Scientist: The target is human mitochondrial CDGSH iron-sulfur domain-containing protein 3.

Its sequence is: ARDLNPRRDISSWLAQWFPRTPARSVVALKTPIKVELVAGKTYRWCVCGRSKKQPFCDGSHFFQRTGLSPLKFKAQETRMVALCTCKATQRPPYCDGTHRSERVQKAEVGSPL

The starting antibody Fv is: VH: QVQLQQSGPRLVRPSQTLSLTCAISGDSVTNSPSSWSWIRQSPSRGLEWLGRTDYRNYWRNEYAVSVKSRITVNPDTSRNQFTLQLNSVTPEDTALYYCARIDYGNDKPGFDYWGQGTLVTVSS VL: QSALTQPASVSGSPGQSITISCTGTSSNIGSGDNVTWYQQHPDKAPKVLLYYVNERASGVSSRFSGSKSGNTASLTISGLQAEDQADYHCSSGPHGGIWVFGGGTKLTVL

Predicted structure:
């Protein structure tokens, strides 16, 4: 076994949690999810695409060290909205139709675009 | 239902600033799934999207390349309205101007509500 | 000129079918299904007919349908009626936050 430098081990350990560049989002699903937002409630939209509770964060961005923190937003009215799951929308967290693009439709779920 | 009511002058001289206002009822200018745009229409160019403002944690603006150096779209939350300001106008800016909304919450990328239109003539 | 190309005018007789084309590029029409069609009667603002190439807005007759192939989208009006006489516009967006429109097509019902 190699002798370990404590300062390098500490730095290496910290590097596991701070990637030098953020990972790319992956396509979680190819269709948006309609959810009922409740006025006044705060939501955390999954940016990375790795959450098992799409469209919302389940902590995957942190434990998989993606560097892609969820988008926090507060609902202003109670209503049904379509939230992006392909993670390529130009209007996060809302669906803008990007999921219907050839680029998204030919991508593999779980892979970056 | 949502209504967009436009106001502003109908005649503007070349080199001056065109200013139009769009008052919103039935929605809020700060409603985050909504996006608020100005679109103009002329016989020679048809419909032309000019720019937008919308609120998602902060105000965001996007403008068409053709007018980007001259345009500002400003929200006014206290009056629940948004304005178009187009600087240094020329006769080519003569058009019927509309404000319009997109509701991204409905997964329908299109302008679902329009103002009544304001014909603005740029002439000396 | 307009980012999307439409014929300036089309005409048809009552009961016929007509088609209005909308041609763009691989970066707008060709990139996906963000194609929206509007109908505009004289002195009125446009109203949405179809979202996503072929999805009718609420209250729109099934006589209106759409399709897309490559960089060209098409609006088809079957069973043409006098009230269909109007201007028709295609649009695509958002693409990088930007919306583009066609130049518009005047439909005359003879």
């Amino acid at each position: 076994a190699r002798d370990l430098n404590p300062r390098r081990d500490i730095s290496s350990w910290l590097a596991q949690w701070f990637p030098r560049t953020p990972a790319r989002s992956v396509v979680a699903l190819k269709t948006p999810i309609k959810v009922e937002l409740v006025a006044g409630k705060t939501y955390r939209w999954c940016v990375c695409g790795r959450s098992k509770k799409q469209p919302f964060c389940d902590g995957s961005h942190f434990f998989q060290r993606t560097g892609l923190s969820p988008l926090k937003f507060k609902a202003q009215e109670t209503r049904m909205v379509a939230l992006c799951t392909c993670k390529a929308t130009q209007r996060p967290p809302y669906c803008d139709g990007t999921h219907r693009s050839e680029r998204v439709q030919k991508a593999e779920v779980g892979s970056p675009l | 239902q949502v209504q967009l009511q436009q106001s502003g002058p109908r005649l503007v001289r070349p080199s001056q600033t065109l200013s139009l206002t769009c008052a919103i009822s039935g929605d809020s200018v700060t409603n985050s799934p909504s996006s608020w745009s100005w679109i103009r229409q002329s016989p020679s160019r048809g419909l032309e999207w000019l720019g937008r403002t919308d609120y998602r944690n902060y105000w965001r603006n996007e403008y068409a390349v053709s007018v980007k150096s001259r345009i500002t779209v400003n929200p006014d939350t206290s009056r629940n309205q948004f304005t178009l300001q187009l600087n240094s106008v020329t006769p080519e800016d003569t058009a019927l101007y509309y404000c319009a909304r997109i509701d991204y919450g409905n997964d329908k990328p299109g302008f679902d509500y329009w103002g009544q239109g304001t014909l603005v003539t740029v002439s000396s | 000129q307009s980012a999307l190309t439409q014929p300036a005018s089309v005409s048809g007789s009552p009961g016929q079918s007509i088609t209005i084309s909308c041609t763009g590029t691989s970066s707008n029409i060709g990139s996906g299904d963000n194609v929206t069609w509007y109908q505009q009667h004289p002195d009125k603002a446009p109203k949405v007919l179809l979202y996503y190439v072929n999805e009718r807005a609420s209250g729109v007759s099934s006589r209106f349908s759409g399709s897309k192939s490559g960089n060209t989208a098409s609006l088809t009006i079957s069973g043409l009626q006098a009230e269909d006489q109007a201007d028709y516009h295609c649009s695509s967006g958002p693409h990088g936050g930007i919306w583009v429109f066609g130049g518009g097509t005047k439909l005359t019902v003879l």

Colleague: Every structure and outcome here reflects a computational prediction of the interface rather than a laboratory measurement.

Scientist: Numbering each chain sequentially, what happens with heavy-chain Y104M plus light-chain G32L and E55D?

Colleague: The calculation strongly disfavors them. In the parent sequence, heavy-chain Y104 in CDR-H3 rests against target R91, Y94 and D96, light-chain E55 forms a salt bridge with target R100, and light-chain G32 grazes target R100 through E102. Methionine lacks the ring, aspartate has less reach and leucine adds bulk. Any could matter, but the variant has no reliable pose to inspect.

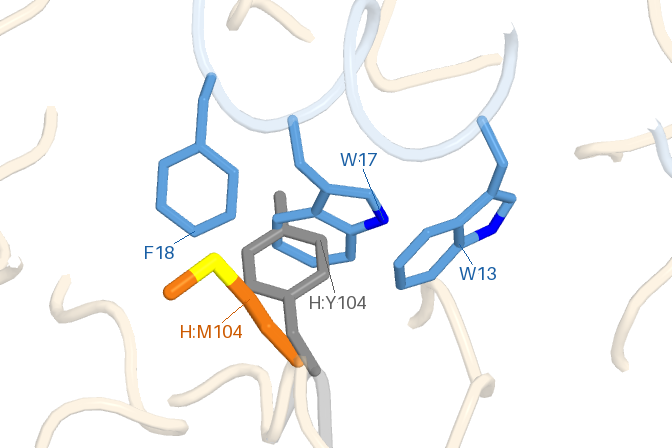
Heavy-chain Y104M near target W13, W17 and F18, with the old binder laid onto the new pose, the old side chain gray, the new one orange and target residues blue. These views use one predicted model apiece and draw its polar contacts as dashes; the description keeps to bonds found in a majority of the models.

Scientist: What about heavy-chain N57S and I102V with light-chain N34T?

Colleague: That variant is inferior by the score. Heavy-chain N57 and light-chain N34 originally hydrogen-bond to the target backbone at K72 and D96, respectively, while heavy-chain I102 has no consistent contact. Shorter side chains may miss those bonds, although the new placement is uncertain.

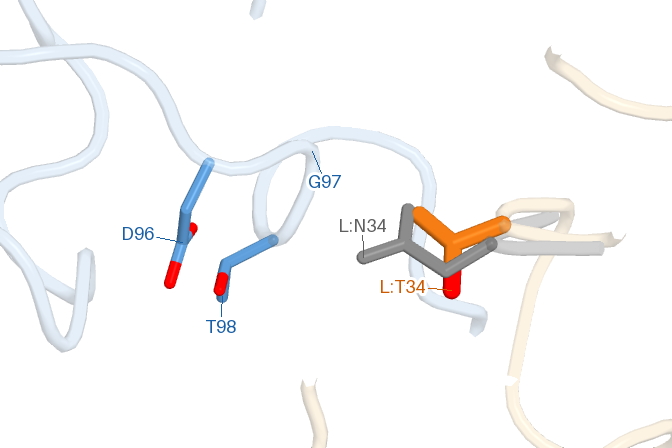
Light-chain N34T beside target D96, G97 and T98.

Scientist: And light-chain G32N alone?

Colleague: It is predicted to weaken binding greatly. This CDR-L1 glycine skims target R100, S101 and E102, and with asparagine there is no dependable pose. In this sequence context, the loop may need glycine's small size or backbone freedom.

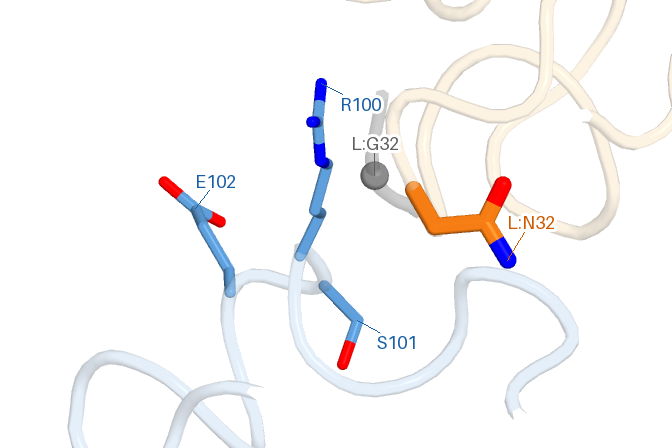
Light-chain G32N with target R100, S101 and E102.

Scientist: How do heavy-chain R52Y and Y104I fare with light-chain G96H?

Colleague: They are far inferior by the score. Replacing heavy-chain R52 removes a positive charge near target R91, but isoleucine gives up the broad aromatic face of heavy-chain Y104. Histidine also enlarges a position that just brushes target Q90. With the complex unresolved, these effects cannot be separated.

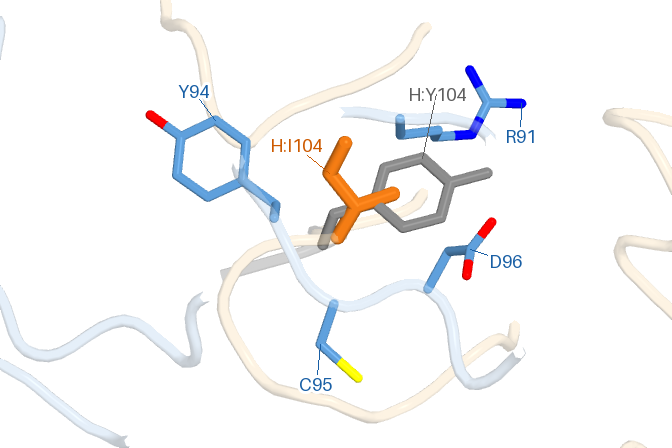
Heavy-chain Y104I with target R91, Y94, C95 and D96.

Scientist: What comes of heavy-chain D54Q and G105I with light-chain D33R?

Colleague: Predicted binding weakens sharply, and no clear arrangement emerges. Glutamine cannot keep heavy-chain D54's salt bridge to target R91. Isoleucine may crowd the backbone hydrogen bond between heavy-chain G105 and target A82, while arginine brings a like charge to where light-chain D33 meets target R100.

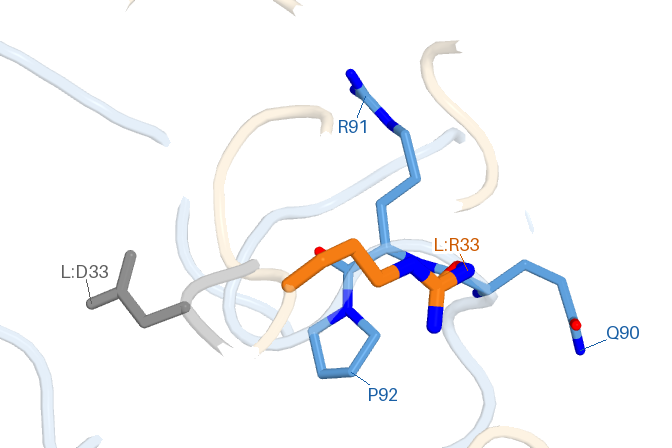
Light-chain D33R near target Q90, R91 and P92, with the old binder overlaid on the new pose.

Scientist: And heavy-chain S32P with light-chain N34T and G96K?

Colleague: The calculation heavily disfavors this variant. Heavy-chain S32 in CDR-H1 hydrogen-bonds to target Y94 and, through its backbone, to Q76. Proline has neither a hydroxyl nor an amide hydrogen, so it could disrupt that network. The pose is unreliable, however, and the light-chain mutations near target D96 and Q90 may contribute.

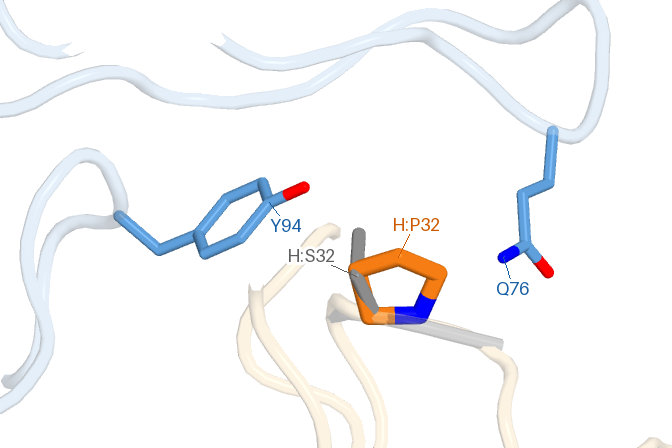
Heavy-chain S32P beside target Q76 and Y94.

Scientist: What about heavy-chain Y104D with light-chain G30Y and N34H?

Colleague: They are predicted to weaken binding substantially. Aspartate replaces a packed ring with a negative charge near target D96. The light-chain mutations add rings where G30 grazes target E102 and N34 bonds to the target D96 backbone. Repulsion and crowding are plausible, but there is no trustworthy geometry to check.

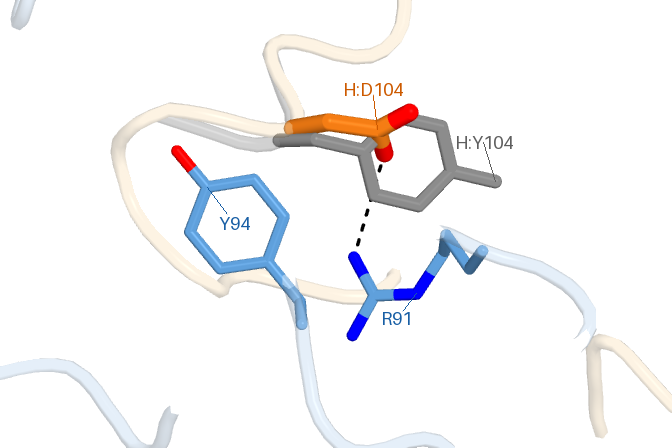
Heavy-chain Y104D near target R91 and Y94, with the old binder overlaid on the new pose.

Scientist: How about heavy-chain S32V and R56W with light-chain N34H?

Colleague: By the score, that is far inferior. Valine loses the serine hydroxyl beside target Y94, tryptophan puts a large ring where arginine meets target R91, and histidine may disturb the bond to target D96. The new contacts are too uncertain to single out a cause.

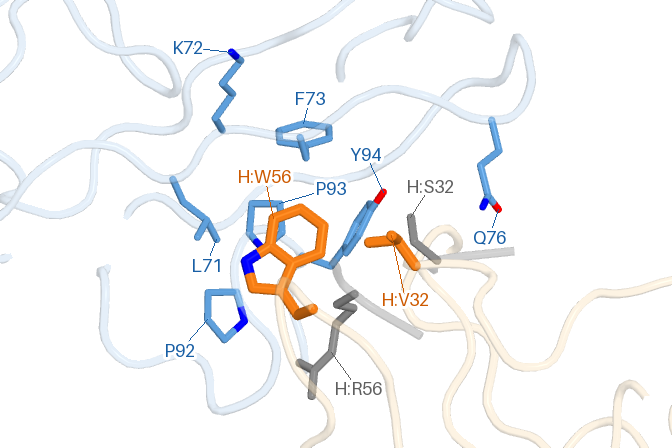
Heavy-chain R56W and S32V with target L71, K72, F73, Q76, P92, P93 and Y94.

Scientist: What happens with heavy-chain R56L and P109I plus light-chain G32N?

Colleague: They are predicted to strengthen binding greatly, and this becomes the parent sequence. In CDR-H2, heavy-chain R56 presses against the similarly charged target R91, whereas leucine nestles against nonpolar target L71, F73 and P93. Heavy-chain I109 and light-chain N32 turn glancing contacts into packing against target D96 and S101, respectively. Elsewhere, heavy-chain D107 leaves target A82 and C95 for a salt bridge with target K34, and light-chain S31 loses its backbone bond to target E102.

Trading repulsion for hydrophobic contact is a plausible benefit, but no mutation can take sole credit. Light-chain G32N is strongly disfavored alone, so its partners apparently alter or outweigh its effect.

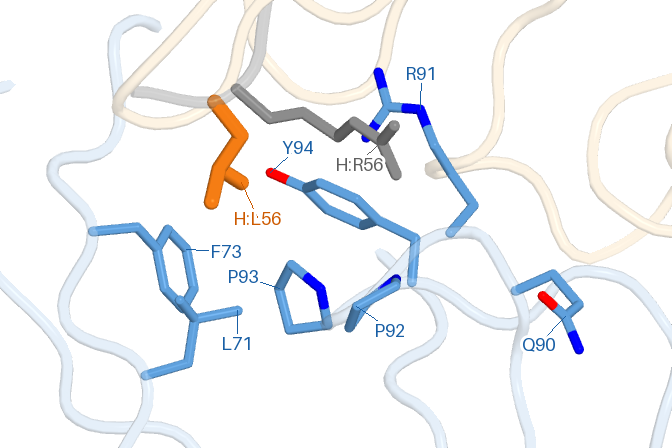
Heavy-chain R56L with target L71, F73 and Q90 through Y94.

Scientist: What does light-chain G96K do on that background?

Colleague: The score is essentially unchanged, so the parent sequence stays. Light-chain S31 regains its bond to target E102, but the CDR-L3 lysine, like glycine, only brushes target Q90.

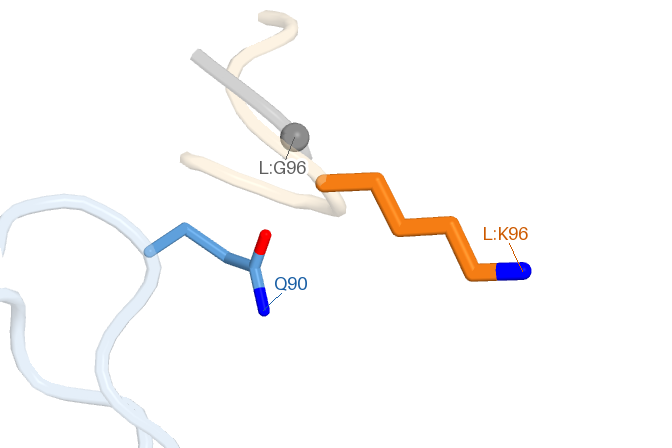
Light-chain G96K near target Q90.

Scientist: And heavy-chain S34N and I102V with light-chain N34T?

Colleague: The calculation has no real preference, and they are not kept. Heavy-chain N34 preserves the backbone bond to target R91, and heavy-chain V102 still lacks a steady contact. Light-chain T34 stays against target G97 but loses the bond to D96. Light-chain N32 gains hydrogen bonds to the target backbone at G97 and S101, perhaps compensating.

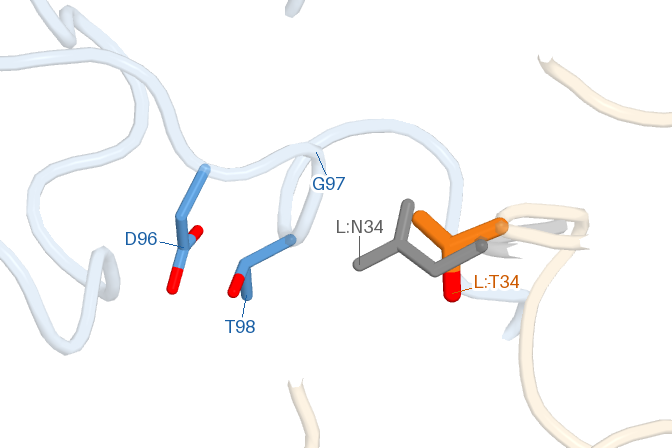
Light-chain N34T with target D96, G97 and T98.

Scientist: How does heavy-chain S32Y fare by itself?

Colleague: It is strongly disfavored by the calculation. Tyrosine spreads across target F73, Q76 and Y94, but loses serine's hydrogen bond to Y94. Neighboring bonds from heavy-chain N31 to target E77 and heavy-chain S34 to target R91 also disappear. The extra packing seems a poor exchange for the loop's polar network.

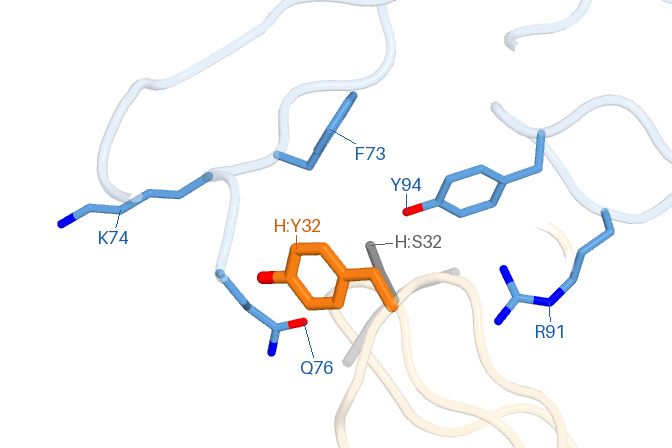
Heavy-chain S32Y among target F73, K74, Q76, R91 and Y94.

Scientist: What about heavy-chain S34N and D107G with light-chain N34T?

Colleague: This variant is slightly superior by the score and becomes the parent sequence. Heavy-chain G107 gives up the salt bridge to target K34 and just grazes A82. Heavy-chain N34 again keeps its bond to target R91, and light-chain N32 gains its bonds to the target backbone as light-chain T34 releases target D96. The similar variant with heavy-chain I102V is neutral, which hints that D107G helps, though the contacts do not explain why.

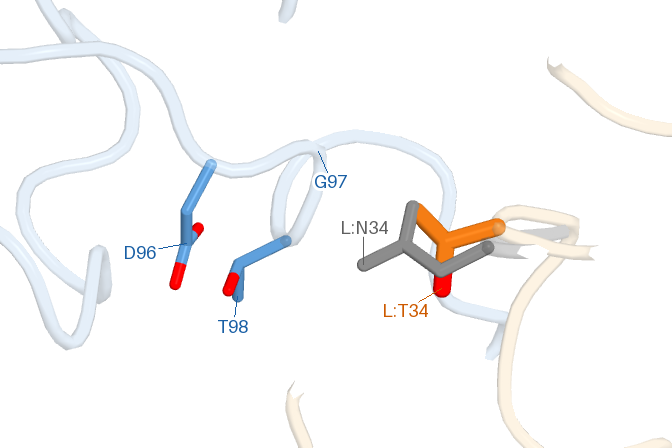
Light-chain N34T alongside target D96, G97 and T98.

Scientist: And heavy-chain N31H and P33D with light-chain S31H?

Colleague: Binding is predicted to weaken markedly. Heavy-chain H31 retains the bond to target E77, and light-chain H31 adds contact with target E102. Heavy-chain D33 gains a salt bridge to target R79 and a hydrogen bond to Y94, but approaches the negatively charged E77. Meanwhile, heavy-chain S32 and L56 lose packing against target Y94 and F73, respectively. Repulsion or the loss of proline's rigidity may outweigh the added bonds.

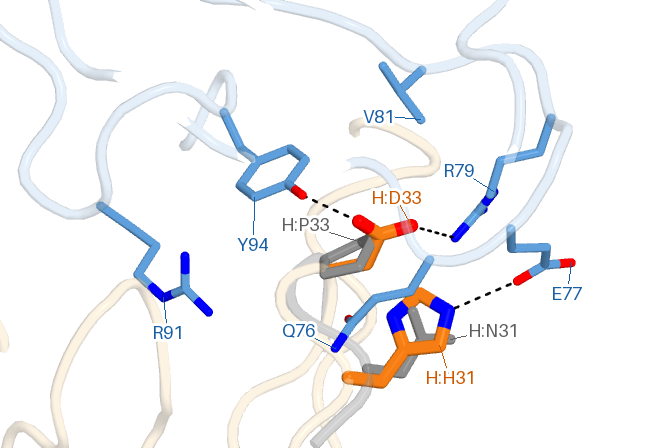
Heavy-chain P33D and N31H with target Q76, E77, R79, V81, R91 and Y94.

Scientist: What does light-chain G96K do in the current parent sequence?

Colleague: Predicted binding is about the same, and glycine stays. Either residue makes only marginal contact with target Q90, so the added charge appears to find no useful partner.

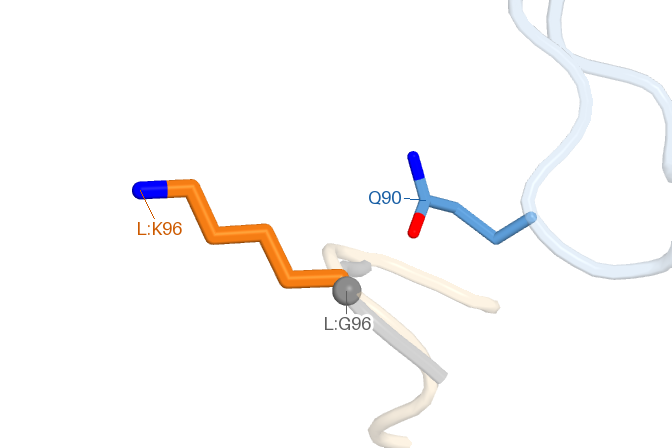
Light-chain G96K beside target Q90.

Scientist: How about heavy-chain Y58K?

Colleague: The calculation favors it, and it joins the parent sequence. Neither residue at this CDR-H2 position touches the target consistently. Elsewhere, heavy-chain L56 gains packing against target R91 and Y94, and heavy-chain I109 against target G97, while heavy-chain S32 and N34 lose hydrogen bonds to target Y94 and R91, respectively. The benefit may come indirectly, through how the loops settle.

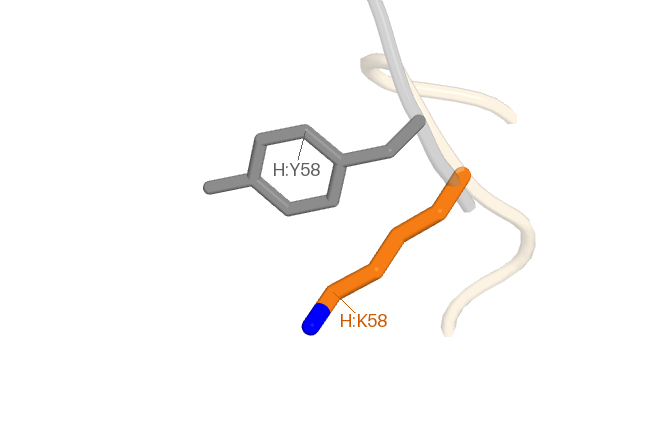
Heavy-chain Y58K, with no target residue close enough to draw.

Scientist: What comes of heavy-chain S32R and P33G with light-chain N32G?

Colleague: They are far inferior by the score. Heavy-chain R32 keeps its backbone bonds but loses serine's side-chain bond to target Q76, and heavy-chain G33 scarcely reaches target Y94, where proline sits snugly. Light-chain G32 surrenders the bonds to target G97 and S101. Both glycines could also loosen their loops, but the individual costs are unknown.

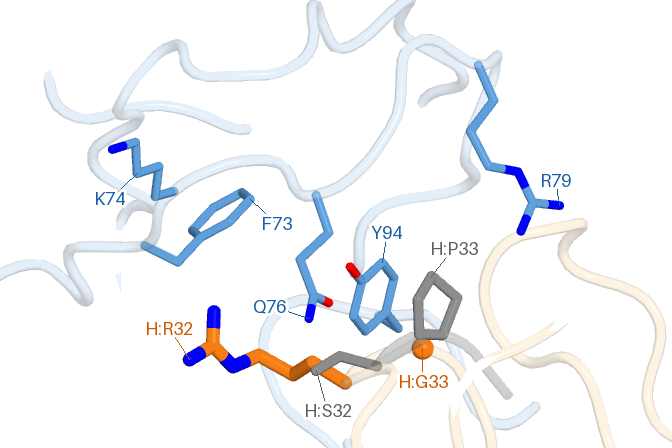
Heavy-chain S32R and P33G with target F73, K74, Q76, R79 and Y94.

Scientist: And heavy-chain L56Y and G105N with light-chain Y52Q?

Colleague: These are predicted to weaken binding severely, leaving no convincing pose. Tyrosine may fit poorly in leucine's place against target R91 and Y94, and asparagine may hinder the close backbone approach to target A82. Glutamine removes the light-chain ring that lies against target H99 and R100.

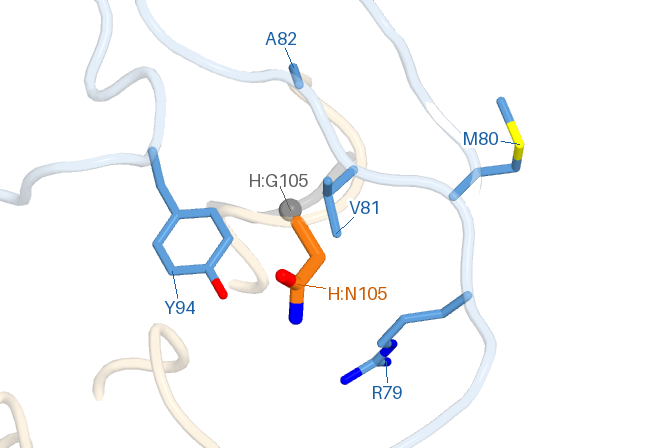
Heavy-chain G105N with target R79, M80, V81, A82 and Y94.

Scientist: Which design is best overall?

Colleague: The one carrying heavy-chain S34N, R56L, Y58K, D107G and P109I with light-chain G32N and N34T. It is far superior to the start by the score, and its interface is predicted with confidence.

Its sequence is: VH: QVQLQQSGPRLVRPSQTLSLTCAISGDSVTNSPNSWSWIRQSPSRGLEWLGRTDYLNKWRNEYAVSVKSRITVNPDTSRNQFTLQLNSVTPEDTALYYCARIDYGNGKIGFDYWGQGTLVTVSS VL: QSALTQPASVSGSPGQSITISCTGTSSNIGSNDTVTWYQQHPDKAPKVLLYYVNERASGVSSRFSGSKSGNTASLTISGLQAEDQADYHCSSGPHGGIWVFGGGTKLTVL

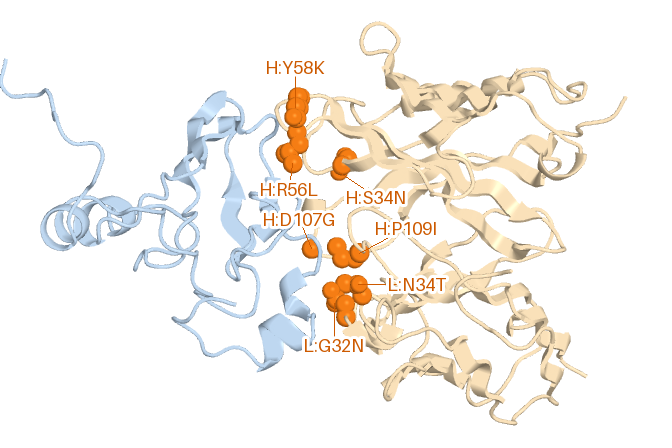
The whole final complex, with the target pale blue, the binder pale orange and side chains that differ from the start as orange spheres.

Scientist: So what does this target want from a binder?

Colleague: The predictions favor acidic partners for its arginines: heavy-chain D54 for target R91, heavy-chain D103 for target R79, and light-chain D33 and E55 for target R100. Nonpolar and aromatic side chains supply the packing, with heavy-chain P33, L56, Y104 and I109 covering target R91, Y94, D96 and G97, and light-chain Y52 against target H99 and R100. Small residues make close hydrogen bonds, notably heavy-chain S32 to target Q76 and heavy-chain G105 to target A82. Lysine is preferred to tyrosine at heavy-chain 58, while light-chain N32 bonds to the target backbone but is favored only alongside other mutations.

The clearest thing to avoid is bulk at heavy-chain 32. The predictions also disfavor variants that replace heavy-chain P33 or Y104, enlarge heavy-chain G105, put an aromatic ring at heavy-chain 56 or reverse the charge at light-chain 33, although those lessons come from combined mutations and are less certain.